# Shaping a minibinder against the toxin CcdB

CcdB is a bacterial toxin, here from Pseudomonadota, that poisons DNA gyrase.

Target sequence: MAQFDVHRNADPGSRKRYPLLLDVQADILESLGTRVVVPLAEVGERSPTISRLMPVFEVDGRRVAMHTAELAGVARKALGPRVESLAPRRHEIVAALDVIISGA

Starting minibinder, 81 residues: GPGDDAEIARLTAEVEVASAAFFEVMKRMPNNGINMGIYGLHARRVKNAKTKKQKREALRRFINFLRLVTEALEARERAAQ

Backbone model:
């Protein structure tokens, strides 16, 4: 389990709306019982994006947007299987978090 | 302008306007999922600023947050119509 890993959402209450979760928690905090995640949802007519705030990735053959304003802490049990890593796109992810958390 | 206090007053008024717009769209979209802890973080930074420079910067960042999230929600609202 590492920063910028994408997991399937194991929570029955939200996984239809947000099939994937992006782990944004720093690796030094690996031992914590929770993870800070950002939900990923498919890009579509009902889910438009704002480029700096909501970067778009292709994950498992799907175009998904980072819903940065909905970041949340989840129990480790809510993280399903790892799908892939978005570490190569880390500065887009960090920039989006910076936009909303710092307001820059 | 006439100085730091006038700028802080202007930015505070902008926060009030941006907050009103933000809460109006939140009310129209009750299942929006927005993390209100981030709103609280920005509000606390303004309240706890120790210098006028820090307060101006916290106000500007709060305005940016409010406007960006409002824009994202309004775009989602338009796409749903």
């Amino acid at each position: 389990m590492a920063q910028f890993d994408v997991h399937r959402n194991a929570d029955p209450g939200s996984r239809k709306r947000y099939p994937l979760l992006l782990d944004v928690q720093a690796d030094i905090l690996e031992s914590l019982g929770t993870r800070v995640v950002v939900p990923l949802a498919e890009v579509g007519e009902r889910s438009p994006t704002i480029s700096r705030l909501m970067p778009v990735f292709e994950v498992d053959g799907r175009r998904v947007a980072m819903h940065t304003a909905e970041l949340a802490g989840v129990a480790r049990k809510a993280l399903g299987p790892r799908v892939e890593s978005l570490a190569p796109r880390r500065h887009e992810i960090v920039a989006a978090l910076d936009v909303i958390i710092s307001g820059a | 302008g006439p100085g730091d206090d006038a700028e802080i007053a202007r930015l505070t008024a902008e926060v009030e306007v941006a907050s009103a717009a933000f809460f109006e769209v939140m009310k129209r979209m009750p299942n929006n999922g927005i993390n209100m802890g981030i709103y609280g973080l920005h509000a606390r930074r303004v309240k706890n600023a120790k210098t006028k420079k820090q307060k101006r910067e916290a106000l500007r960042r709060f305005i940016n947050f409010l406007r960006l999230v409002t824009e994202a929600l309004e775009a989602r609202e338009r796409a749903a119509q």

The site spans the target's C-terminal helix and tail (V99 to A104), a loop leading into a strand (A69 to V74), and the neighboring R17, Y18 and V36. All structures and binding changes here come from a model's predictions for each variant, not from measurement. Each variant is compared with the parent sequence, the best design so far, and mutations are always in the binder.

## The edges of the interface

Problem: I34, early in binder helix 2, only grazes the target's A69 and E70. What does I34→F do?

Solution: The model predicts a large loss and cannot place the binder with confidence. A bulky aromatic ring probably has no room beside this target loop.

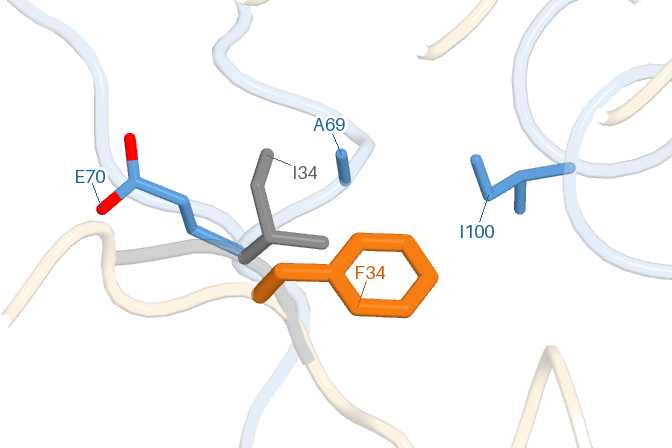
I34→F near target A69, E70 and I100, with the old side chain gray, the new one orange and target residues blue. Each close-up shows one of several predicted models, with close polar atoms joined by dashes; some don't hold up in repeat predictions, and the text doesn't count them.

Problem: R76 in binder helix 3 forms a salt bridge with target E70 but sits near the like charge of target R17. How does R76→K fare?

Solution: It is predicted to be neutral. Lysine keeps the salt bridge and hydrogen-bonds to target Y18, while binder A79 leaves target P48. One flexible cation seems to serve as well as the other.

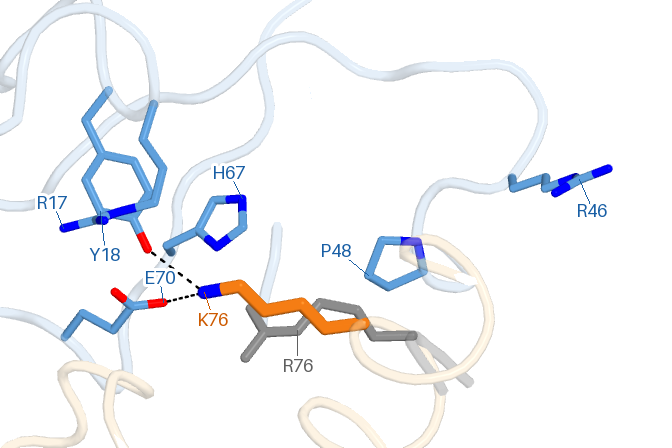
R76→K among target R17, Y18, H67 and E70.

Problem: Farther along helix 3, A79 rests on target P48. Does A79→S matter?

Solution: Predicted binding stays about level. Serine leans on target R46 instead, suggesting a peripheral position where either small residue will do.

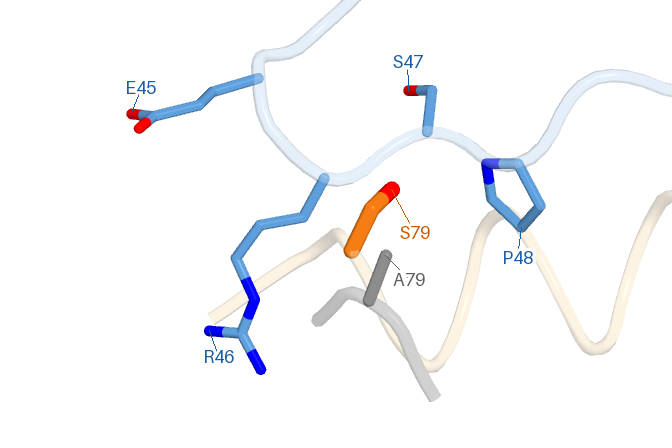
A79→S beside target R46, S47 and P48.

## Around the target's C-terminus

Problem: In binder helix 2, L41 brushes target I101, while H42 hydrogen-bonds to the backbone of target I100 and I101 and lies against S102. What follows from L41→F/H42→N?

Solution: The variant is expected to be a much weaker binder, with no reliable pose. Asparagine may be too short to reach the backbone as histidine does, but the paired mutations cannot be separated here.

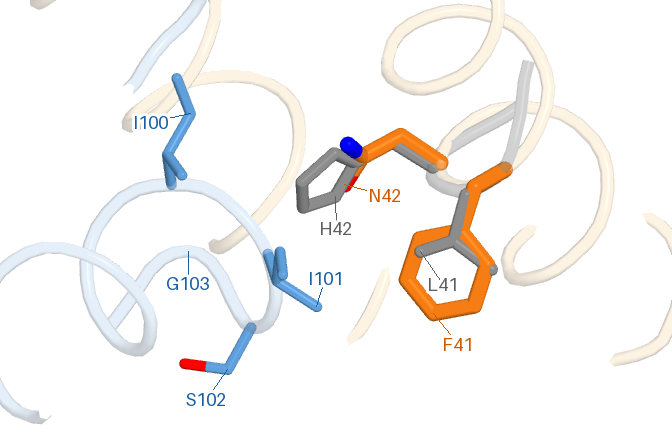
L41→F/H42→N laid onto the parent's pose, near target I100 to G103.

Problem: I38, also in helix 2, nestles against target L71 and I100. What happens with I38→Q?

Solution: It is predicted to be strongly deleterious, and the binding mode becomes uncertain. Burying a polar amide between hydrophobic side chains likely costs hydration without offering a partner in return.

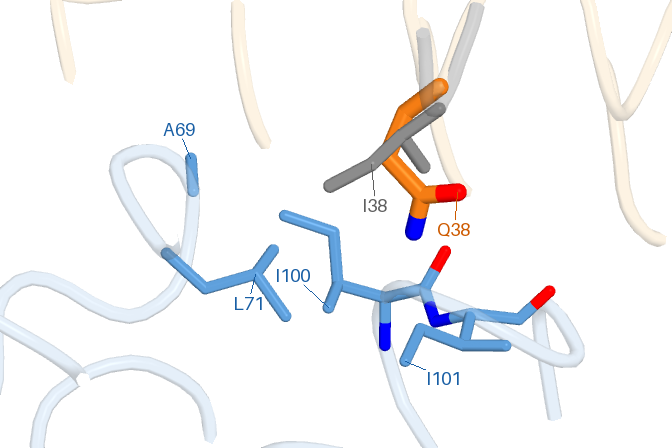
I38→Q laid onto the parent's pose, near target L71, I100 and I101.

Problem: Binder R45 in helix 2 hydrogen-bonds to the backbone of target I101, and binder R76 pairs with target E70. How does R45→Q/R76→Y compare?

Solution: It underperforms badly in silico, yielding no trustworthy complex. Two positive charges go at once, so the cause could be the shorter reach at 45, the bulky ring at 76, or both.

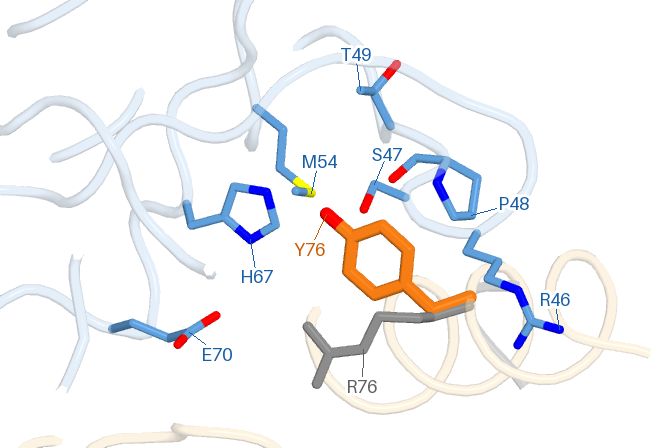
R76→Y laid onto the parent's pose, near target P48, H67 and E70.

Problem: Binder loop residue N31 makes a backbone hydrogen bond to target R17. N64 in helix 3 touches target G103 and hydrogen-bonds to its backbone. What about N31→D/N64→S?

Solution: A large loss is predicted, without a dependable pose. Serine may fall short of G103, or the new negative charge may be unwelcome near target E70; neither mutation is tested alone.

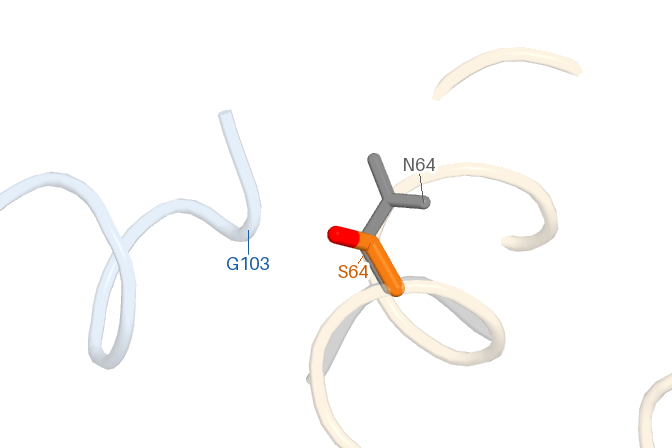
N64→S laid onto the parent's pose, beside target G103.

## The target's loop and strand

Problem: Binder I34 still makes only glancing contact with target A69 and E70. What is the effect of I34→P?

Solution: This mutation is predicted to be beneficial and joins the parent sequence. The pose shifts, seating proline against target V36, L71, A72 and G73. Binder I38 gains contact with target I101, and binder L73 with target E70. Binder N31 loses its bond to target R17, while N35 lets go of the target's L71 backbone and bonds differently to that of A69. Proline suits the first turn of a helix, and its compact ring plausibly fits where phenylalanine cannot.

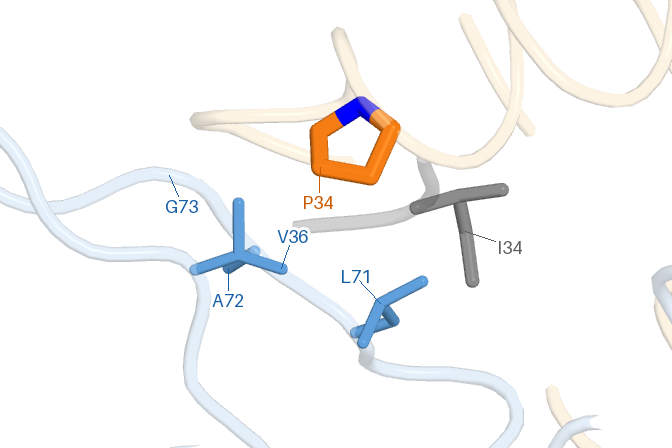
I34→P with the old binder laid onto the new pose, against target V36, L71, A72 and G73.

Problem: Binder N35 in helix 2 now hydrogen-bonds to the backbone of target A69. Binder R76 lies against target R17, Y18 and E70, with a hydrogen bond to Y18 and a salt bridge to E70. What does N35→L/R76→S bring?

Solution: The result is a predicted gain, and both mutations are carried forward. Leucine lightly touches target A69, L71 and I100, and serine hydrogen-bonds to target Y18 and E70. Binder L68 also meets target L53, and binder A80 meets target R17. Removing a positive charge beside R17 may help, as may adding a nonpolar side chain near L71, but the credit cannot be divided.

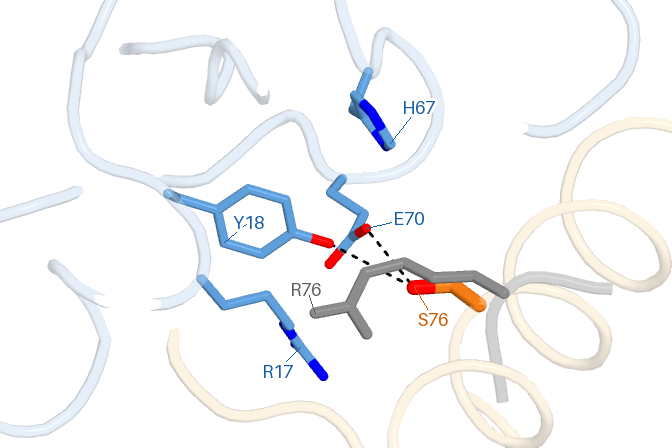
R76→S among target R17, Y18, H67 and E70.

## The binder's helices and the target's backbone

Problem: Binder R45 still hydrogen-bonds to the backbone of target I101. How does R45→H fare?

Solution: Expect a much weaker binder. Histidine makes no lasting contact with the target, and binder A80 slips off target R17. Carbonyls at a helix's C-terminal end attract donors and positive charge, which arginine probably delivers from a distance that histidine cannot span. The shorter glutamine may have had the same problem.

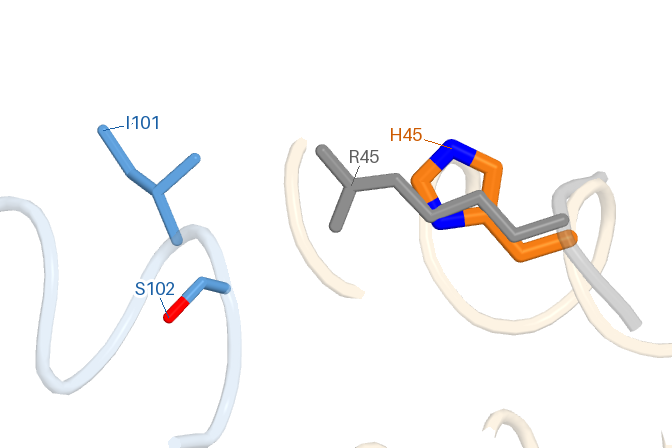
R45→H near target I101 and S102.

Problem: I63 in binder helix 3 has no persistent contact with the target. What does I63→T change?

Solution: The prediction is neutral. Threonine also stays clear of the target, so the interface presumably does not sense the swap.

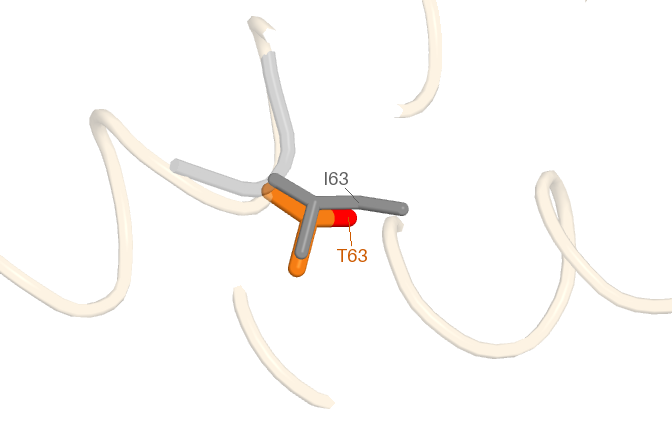
I63→T, with no target residue close enough to be drawn.

Problem: Binder P34 sits against target V36, L71, A72 and G73, and binder L41 skims target I101. What comes of P34→V/L41→F?

Solution: The variant underperforms its parent in silico. Valine keeps V36, L71 and A72 but misses G73, and phenylalanine still only skims I101. Binder N31 loses its packing and backbone hydrogen bond with target G73, and binder I38 leaves target I100. New hydrogen bonds, from binder R45 to the target's S102 backbone and from the binder's R78 backbone to target R46, do not compensate. Proline may hold the preceding loop against the target strand, although L41→F could contribute to the loss. Since a pose survives with F41 here, suspicion for the earlier pair leans toward H42→N, albeit in a different parent.

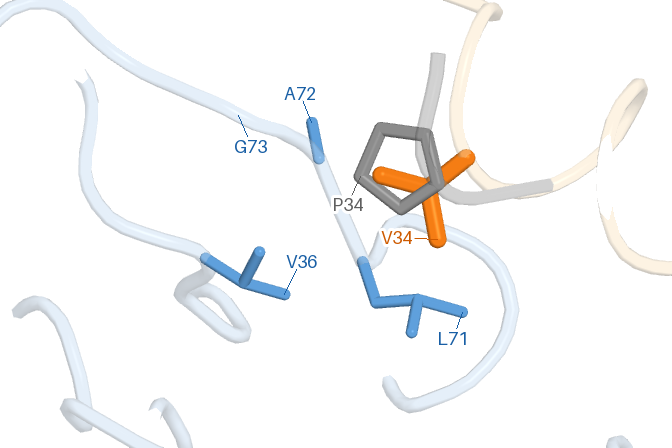
P34→V against target V36, L71, A72 and G73.

Problem: In binder helix 3, R61 hydrogen-bonds to the backbone of target S102 and lies along S102 and G103, while L68 contacts target L53. What is the outcome of R61→Q/L68→S?

Solution: The pair is predicted to be strongly deleterious. Glutamine retains only the contact with G103, serine scarcely reaches L53, and binder A80 leaves target R17. Losing a long cationic donor near the target's C-terminus and losing hydrophobic packing could each be responsible.

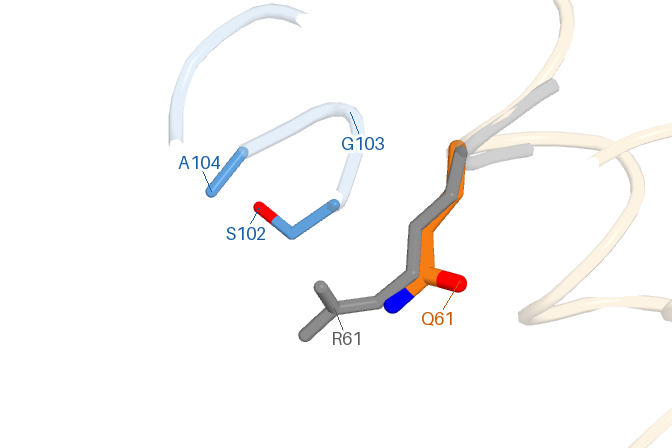
R61→Q beside target S102, G103 and A104.

## The rim around target E70 and R17

Problem: Binder L73 in helix 3 presses on target A69 and E70, whereas binder A79 now has no stable target contact. How does L73→M/A79→K perform?

Solution: The predicted loss is large, and no convincing pose emerges. Flexible methionine might pack less well than leucine, or lysine might be repelled by target R46, but the contacts do not settle it.

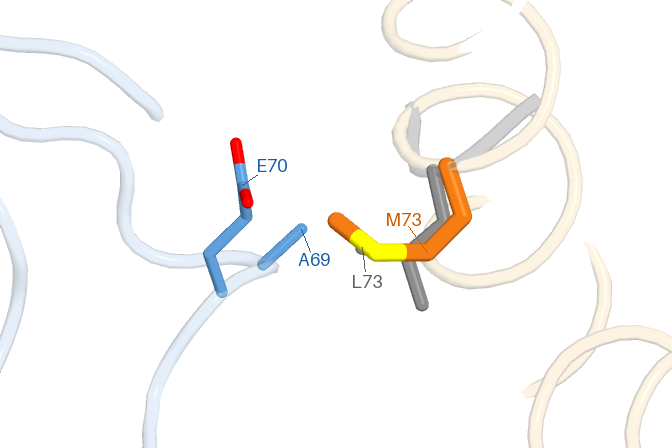
L73→M laid onto the parent's pose, near target A69 and E70.

Problem: A80, at the end of binder helix 3, touches target R17. What does A80→S do?

Solution: Little changes in silico. Serine keeps the same contact, and its hydroxyl apparently adds nothing useful.

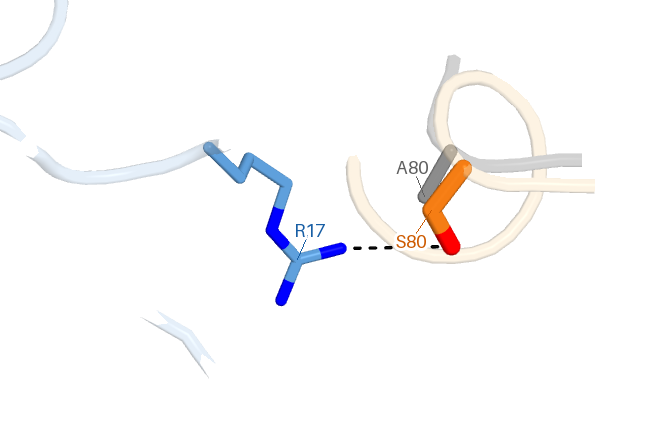
A80→S beside target R17.

Problem: M29, in the binder loop before helix 2, lies against target E70. What follows from M29→K?

Solution: The variant is expected to be a stronger binder and becomes the parent sequence. Lysine preserves the contact with E70 and adds hydrogen bonds to the backbone of target E70 and L71. Binder L35 settles onto target L71, while binder A80 leaves target R17. Lysine's long chain likely stands in for methionine while its amino group satisfies exposed carbonyls.

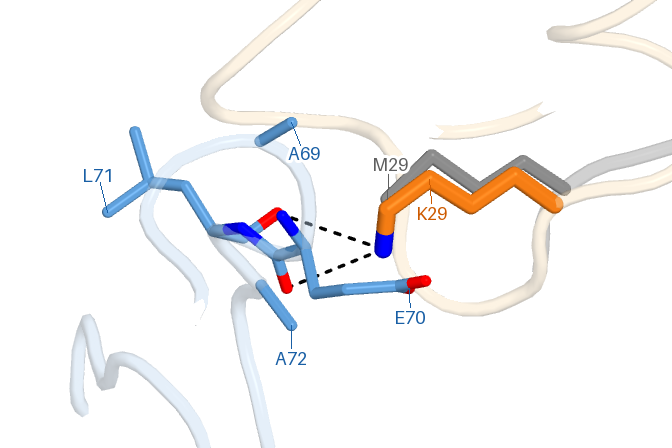
M29→K near target A69, E70, L71 and A72.

## The whole interface

The best design carries M29→K/I34→P/N35→L/R76→S. It far outperforms the starting design in silico, and its interface is predicted with confidence.

Final sequence: GPGDDAEIARLTAEVEVASAAFFEVMKRKPNNGPLMGIYGLHARRVKNAKTKKQKREALRRFINFLRLVTEALEASERAAQ

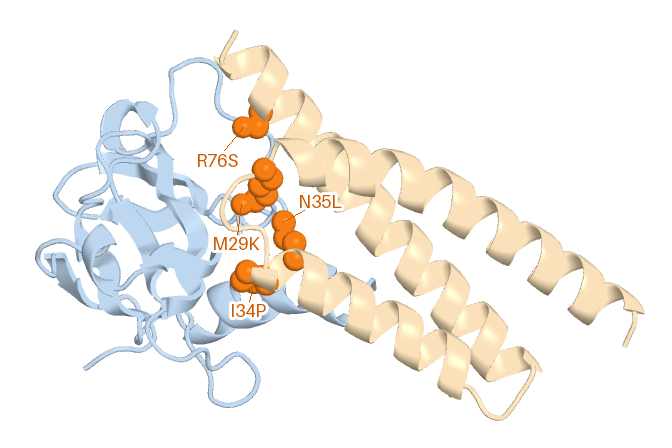
The final complex, with the target pale blue, the binder pale orange and side chains that differ from the start shown as orange spheres.

The predictions favor a hydrophobic center ringed by hydrogen bonds to the target's backbone. Binder I38, F65 and V69 cover target I100, with I38 also reaching I101, while L35 meets target L71 and L73 meets target A69 and E70. At binder position 34, a compact proline is preferred against target V36 and L71 to G73, with binder N31 pairing with the G73 backbone.

The target's backbone from I100 to G103 calls for donors with enough reach: binder H42, R45, R61 and N64. The evidence is clearest for R45, since the others change only in pairs. Near target E70, the predictions favor lysine at binder position 29 and, together with L35, a small uncharged serine at 76 that bonds to target R17, Y18 and E70.

The changes to avoid are a bulky ring at binder position 34, a polar residue at 38, and shorter donors facing the target's C-terminus. The modest swaps tried alone at binder positions 63, 79 and 80 are predicted to make little difference.